The starting design is a 64-residue helical minibinder, and it does not settle into any well-defined position on its target, a phosphoglycolate phosphatase from Alphaproteobacteria.

Starting binder: MDEAERAFLRAFVRWFFEEEPEGLSEPPTDEEVERVAAYMMQRYASEISLPKDELKEVIRELRQ

Target: MRAILRAVLFDLDGTLIHSLPDLVAAVNRMLAAEGRPALESEAIKAMVGDGADALVSRAFAASGGLPGPEVGPYLDRFMADYEPRSAETTRPWPGVVETLEELRRRGLALAVCTNKPRAATHEVLGALGLAEYFHVVVASDDAPAIKPDPAHVRVILERLGVSADAAVMVGDSINDILSARRAGVRSVALSFGYAHGPVEALGADRVIHRFDQLPDALADLYP

Backbone model:
Amino acid sequence: MRAILRAVLFDLDGTLIHSLPDLVAAVNRMLAAEGRPALESEAIKAMVGDGADALVSRAFAASGGLPGPEVGPYLDRFMADYEPRSAETTRPWPGVVETLEELRRRGLALAVCTNKPRAATHEVLGALGLAEYFHVVVASDDAPAIKPDPAHVRVILERLGVSADAAVMVGDSINDILSARRAGVRSVALSFGYAHGPVEALGADRVIHRFDQLPDALADLYP
Amino acid sequence: MDEAERAFLRAFVRWFFEEEPEGLSEPPTDEEVERVAAYMMQRYASEISLPKDELKEVIRELRQ
């Protein structure tokens, strides 16, 4: 039984876009507002990928603990500050736009599968002119659980009407690979994203080192 | 079921030992394992999808 590729699902931060500088700036503005020293970019990079709640919580934990009894108010202020500035320095990785155009020309359905909150996700996709490529966007508040839970992937497959064996997940972290695996979806890992550690050990079906290698990697998975 | 997660965790701990020597004895003491595991859970939270107890077991395995 041979499946034909019908859909490609993409992580956002570290996969489609280089968003770390704007995230670092926003985290450090949040900390400065509480009278705290800035964190280094590499420290903040390690906090990204598990949603905005986790990012805010981890940043405060690294700098003296949460200033009040609840994270919610700080998360709200962080998001209100970050969203309108989410594309100041954020840009697609080299080759992303050309690759998305090629995949769309091939008739593939394209989706975003991100632990980023919905409002920030739509803001950055809109500001970068990427929103038009995606049939479905599932952000952190669009499914009952974030990656590595398969819920995001399953919501996308349902909305697209595509079976798991006809889809590929593209991402840079263990969250992406595990969420895909748990949903029965093949995966391509990127070596140039934000995750630490050996990319080959993620257990993806393929690894690429430049985004423009994706069409060939997909052809290898679906000959 | 979680064999892929544990395989990745093992590879990640090896990578960590190459990049950030933490002064573990061979074999490591329980206090050393707890200190390194706590550090890794804080520093690399996004890379570690398994509980701290699993991480500690992997640290012990790789330091004999």

All structures and binding outcomes here come from calculation, and none has been measured. Each variant makes two binder substitutions in the template, the best design so far, which is initially the starting sequence.

## Variant 1

Q: Neither Phe8 in helix 1 nor Tyr44 in helix 2 has a known partner yet. What do Phe8→Val and Tyr44→Glu do?

A: The pair is predicted to be harmful. Two aromatic rings are gone, but with the binder still unplaced, no contact explains the result.

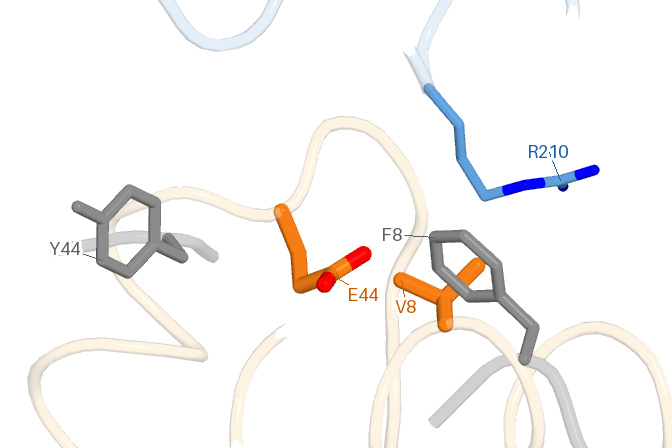
Phe8→Val and Tyr44→Glu near target Arg210, with the old binder overlaid on the new pose (old side chains gray, new orange, target residues blue). Dashes in these pictures mark polar contacts in a single prediction; the discussion ignores those that don't recur across predictions.

## Variant 2

Q: Ala45 and Ile48 lie in the loop after helix 2, also without known partners. How do Ala45→Met and Ile48→Leu fare?

A: The calculation strongly favors them, and this becomes the template. The binder now docks, with Met45 against target Met47 and Arg58, while Leu48 makes no lasting contact. Methionine's long, flexible side chain may supply an anchor that alanine cannot, though neither substitution is tested alone.

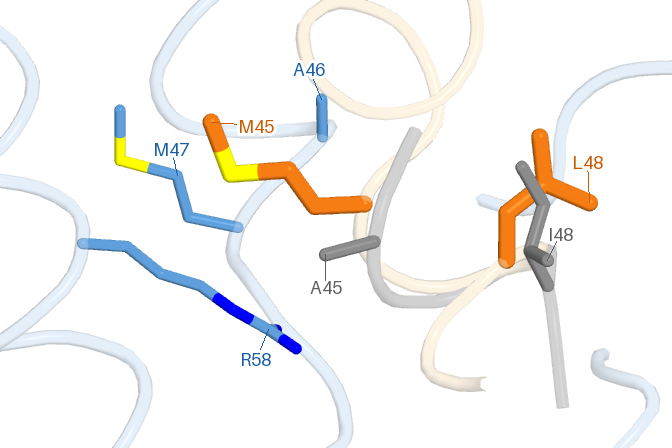
Ala45→Met and Ile48→Leu, with target Ala46, Met47 and Arg58.

## Variant 3

Q: Glu5 in helix 1 rests on target Leu178 and forms a salt bridge with Arg182. Ser46 in the loop hydrogen-bonds to the backbone of target Ala46 and Val48. What follows from Glu5→Asp and Ser46→Ala?

A: They are predicted to be very harmful, and the docking becomes uncertain. Alanine lacks serine's hydroxyl, and the shorter aspartate may struggle to reach the arginine.

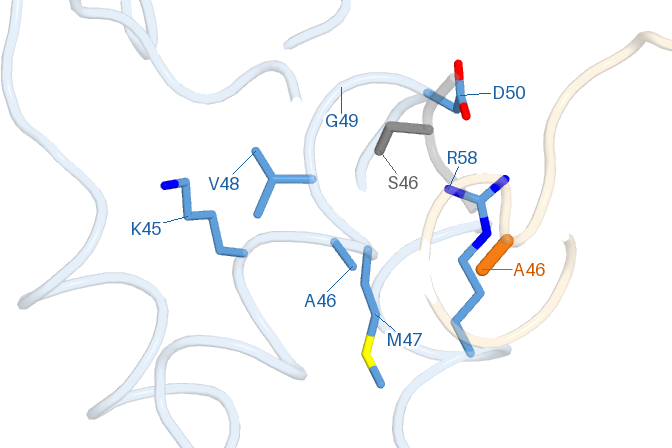
Ser46→Ala overlaid on the template's pose, with target Ala46, Val48 and Asp50.

## Variant 4

Q: Asp2, near the binder's N-terminus, also pairs with target Arg182, while Ser46 holds the target backbone. What about Asp2→Glu with Ser46→Gly?

A: This variant is strongly disfavored and has no dependable placement. Glutamate preserves the charge, so suspicion falls on glycine, which removes the hydroxyl and may loosen the loop.

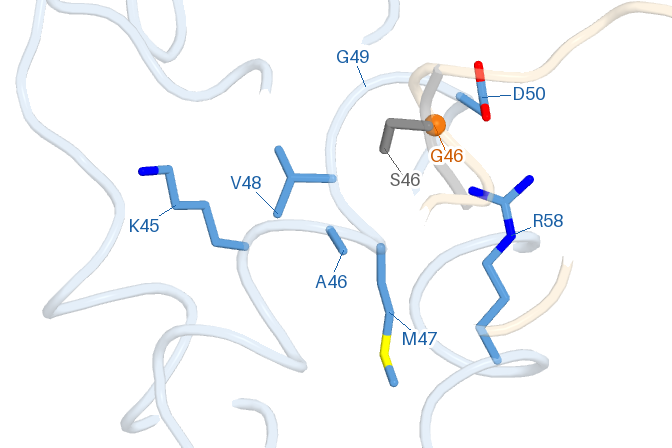
Ser46→Gly, with target Ala46, Val48 and Asp50.

## Variant 5

Q: Next to Ser46 and its backbone partners, Glu47 lies against target Ala195 and His196 and hydrogen-bonds to the histidine. How do Ser46→Lys and Glu47→Gln compare?

A: The calculation strongly disfavors them, and the pose is again unresolved. Lysine is probably too long for serine's close-range bonds, although the lost charge at 47 could also matter.

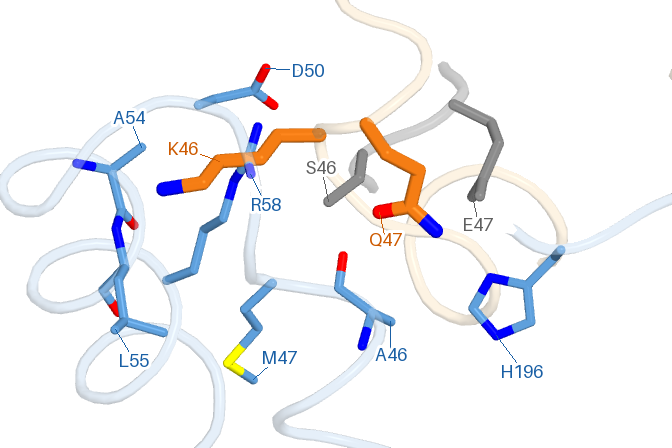
Ser46→Lys and Glu47→Gln overlaid on the template's pose, with target Ala46, Asp50 and His196.

## Variant 6

Q: Phe8 sits against target Ile174, Ala201 and Leu202, and Glu47 against Ala195 and His196. What comes of Phe8→Tyr and Glu47→Ser?

A: They are predicted to be helpful, and both enter the template. Tyr8 keeps the same hydrophobic partners, while Ser47 still touches target His196 and bonds to its backbone. Nearby, Met45 gains contact with target Ala46, and Ser46 adds hydrogen bonds to target Asp50 and the Met47 backbone. A smaller residue at 47 may let the loop seat more closely, but tyrosine could share the credit.

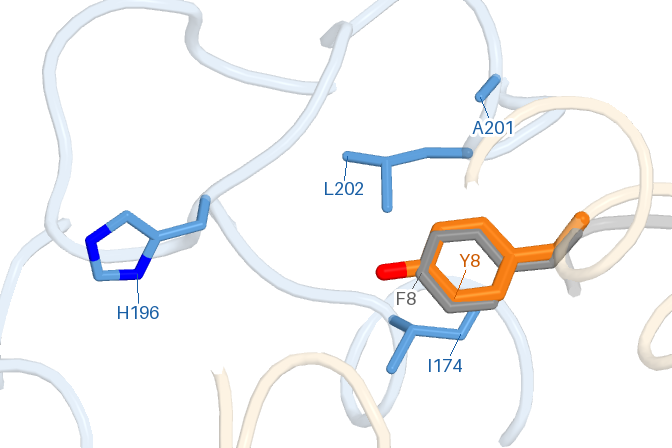
Phe8→Tyr, with target Ile174, Ala201 and Leu202.

## Variant 7

Q: Ala4 in helix 1 leans on target Arg181, and Gln42 in helix 2 has no regular partner. What is the effect of Ala4→Gly and Gln42→Leu?

A: The calculation disfavors the pair. Gly4 only grazes target Leu178 and Arg181, and Leu42 finds nothing to hold. Losing a methyl group or exposing a hydrophobic side chain could be responsible.

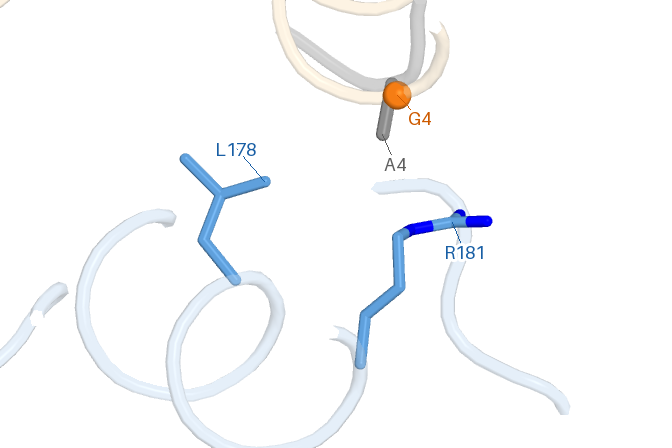
Ala4→Gly, with target Leu178 and Arg181.

## Variant 8

Q: Glu5 contacts target Leu178 and Arg182, and Tyr44 lies against target His196. How do Glu5→Leu and Tyr44→Ile turn out?

A: They are predicted to be very harmful. Leu5 still meets target Leu178 but cannot form a salt bridge, and Ile44 hardly reaches His196. Met45 also loses target Met47, and Ser46 loses its bonds to Met47 and Asp50, suggesting that the disturbance spreads into the loop.

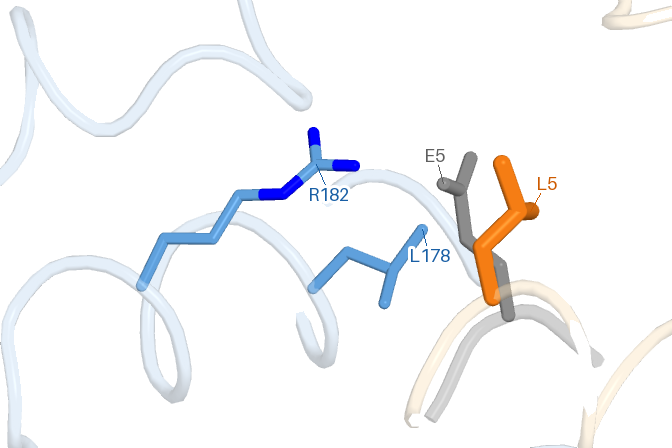
Glu5→Leu, with target Leu178 and Arg182.

## Variant 9

Q: Ala4 still leans on target Arg181, while Glu54 in helix 3 has no lasting target contact. What do Ala4→Gly and Glu54→Asp do together?

A: The pair is favored by the calculation and joins the template. Gly4 again just brushes the target and Asp54 gains no partner, so the contacts do not explain the improvement. Since Ala4→Gly also appears in variant 7, the opposite outcomes point to the accompanying substitutions.

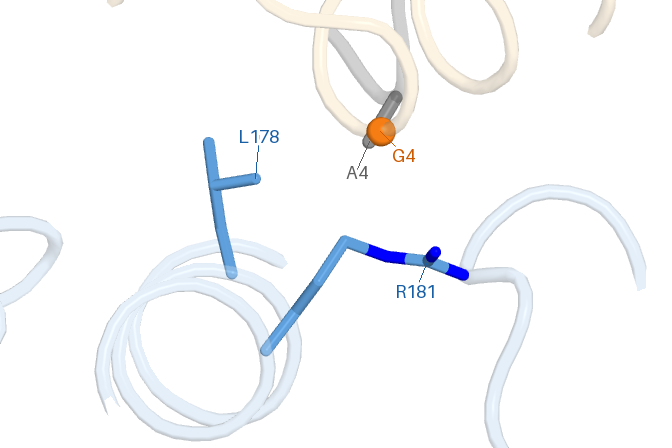
Ala4→Gly beside target Leu178 and Arg181.

## Variant 10

Q: Tyr44 rests on target His196, and Leu50 in the loop skims target Pro148, Ile174 and Leu178. What happens with Tyr44→Val and Leu50→Arg?

A: This combination is strongly disfavored, leaving no reliable docking. Valine, like isoleucine earlier, may be a poor replacement for a flat ring against histidine, and arginine brings charge toward a nonpolar patch.

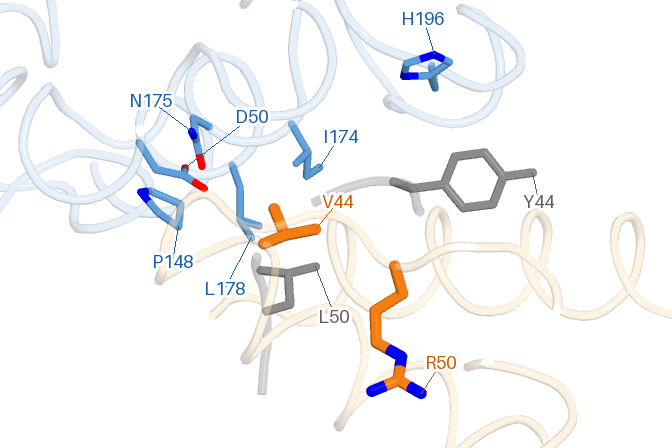
Tyr44→Val and Leu50→Arg overlaid on the template's pose, with target Pro148, Ile174, Leu178 and His196.

## Variant 11

Q: Ser46 now hydrogen-bonds to target Asp50, Arg58 and the backbone of residues 46–48. Ser49, in the same binder loop, also bonds to Asp50. How do Ser46→Val and Ser49→Arg fare?

A: The change is predicted to be very harmful. Val46 touches target residues 47–50 but keeps only its backbone-to-backbone bond with Ala46. Arg49 gains a salt bridge to target Asp50, a hydrogen bond to Asn175 and packing on Pro148 and Ile174, while Asp2 loses target Arg182. The added contacts apparently cannot replace the lost polar ones.

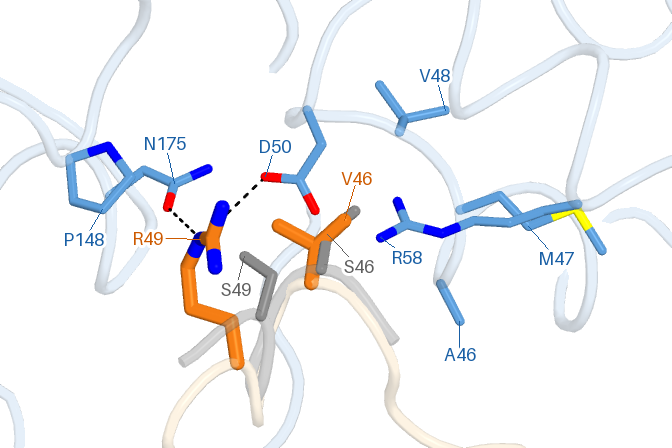
Ser46→Val and Ser49→Arg, with target Ala46, Asp50, Arg58 and Asn175.

## Variant 12

Q: Tyr8 covers target Ile174, Ala201 and Leu202, and Ser47 bonds to the target His196 backbone. What results from Tyr8→Ile and Ser47→Thr?

A: The calculation strongly disfavors them and cannot place the binder with confidence. Isoleucine may cover the patch less well than a ring, and threonine's extra methyl may crowd the loop.

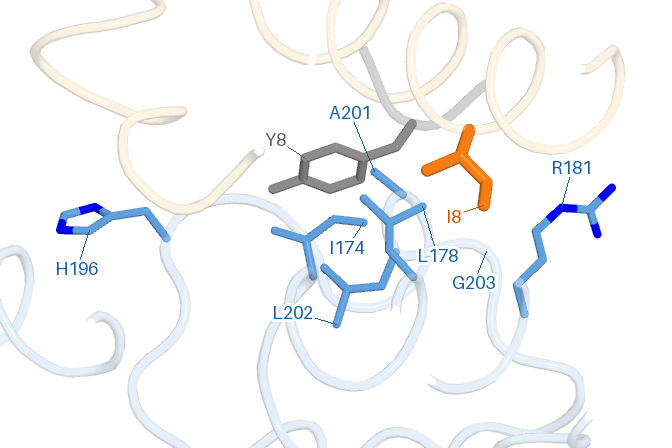
Tyr8→Ile, with target Ile174, Ala201 and Leu202.

## Variant 13

Q: Tyr8 has the same three partners, while Arg43 in helix 2 only brushes target Ala46. What about Tyr8→Ile with Arg43→Lys?

A: These are predicted to be very harmful, and the pose is lost. Lysine is a mild change at a marginal contact, so the missing ring, shared with variant 12, is the likelier cause.

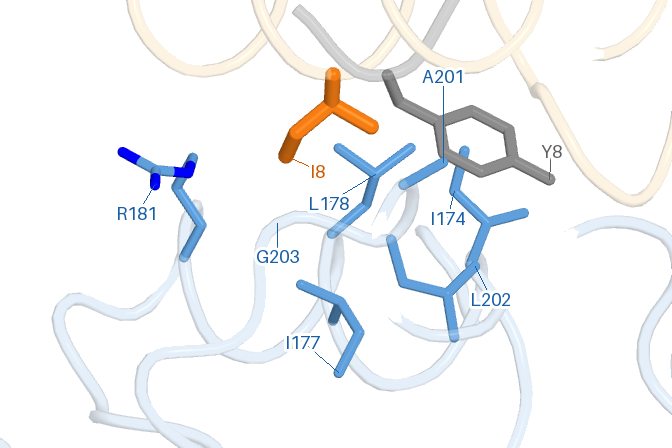
Tyr8→Ile among target Ile174, Leu178, Ala201 and Leu202.

## Variant 14

Q: Asp2 pairs with target Arg182, and Ser49 with target Asp50. What do Asp2→Thr and Ser49→Pro bring?

A: The variant is strongly disfavored. Thr2 has no stable partner, and Pro49 rests on target Ile174 without bonding to Asp50. Either lost polar link could matter, as could proline's constraint on the loop.

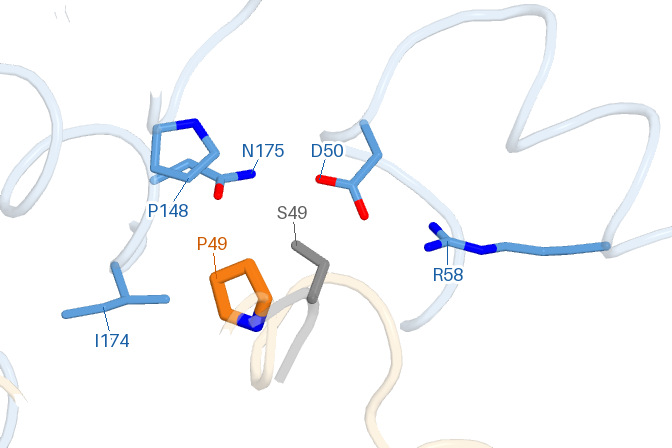
Ser49→Pro, with target Asp50 and Ile174.

## Variant 15

Q: Trp15 in helix 1 lies over target Gly197 and Pro198, and Ser46 holds its hydrogen-bond network. How do Trp15→Ile and Ser46→Arg fare?

A: They are predicted to be very harmful, with no settled pose remaining. Isoleucine lacks the broad face that suits a glycine–proline surface, and arginine is probably too bulky for serine's place.

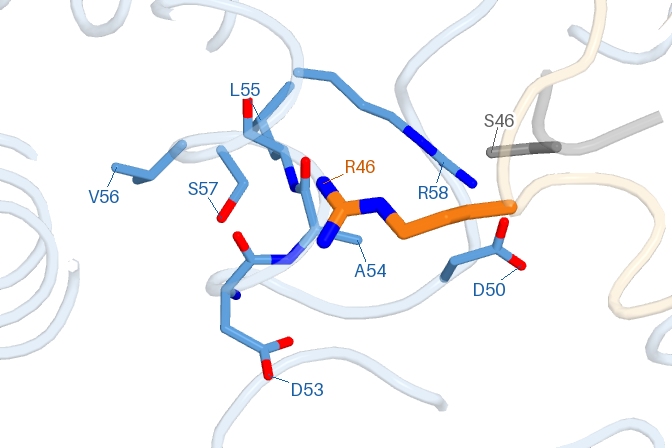
Ser46→Arg overlaid on the template's pose, with target Asp50 and Arg58.

## The final design and its target

The best design is variant 9, which carries Ala4→Gly, Phe8→Tyr, Ala45→Met, Glu47→Ser, Ile48→Leu and Glu54→Asp. The calculation strongly favors it over the start and places it confidently.

Final binder: MDEGERAYLRAFVRWFFEEEPEGLSEPPTDEEVERVAAYMMQRYMSSLSLPKDDLKEVIRELRQ

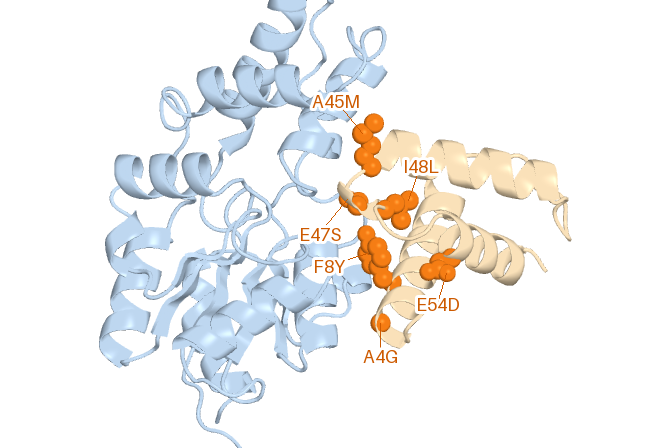
The final complex, with the target pale blue, the binder pale orange and side chains that differ from the start as orange spheres.

The predictions favor a binder that holds this target with both a helix and a loop. Along helix 1, they favor a ring at position 8 against target Ile174, Ala201 and Leu202. Binder Ala11, Phe12 and Trp15 extend that nonpolar face to target Ala201, His196, Gly197 and Pro198, and acidic Asp2 and Glu5 meet target Arg182.

Around the loop, they favor aromatic Tyr44 against target His196 and the long, nonpolar Met45 against target Ala46, Met47 and Arg58. Small hydroxyl side chains suit the positions that follow: Ser46 for the target backbone at 46–48 plus Asp50 and Arg58, Ser47 for the His196 backbone, and Ser49 for Asp50.

Because substitutions come in pairs, each individual preference is an inference. The most consistent prediction is to keep Ser46, since every variant replacing it is strongly disfavored. The predictions also argue against exchanging the rings at 8, 15 and 44 for branched aliphatic side chains, removing the acids at 2 and 5, or introducing arginine or proline into the loop.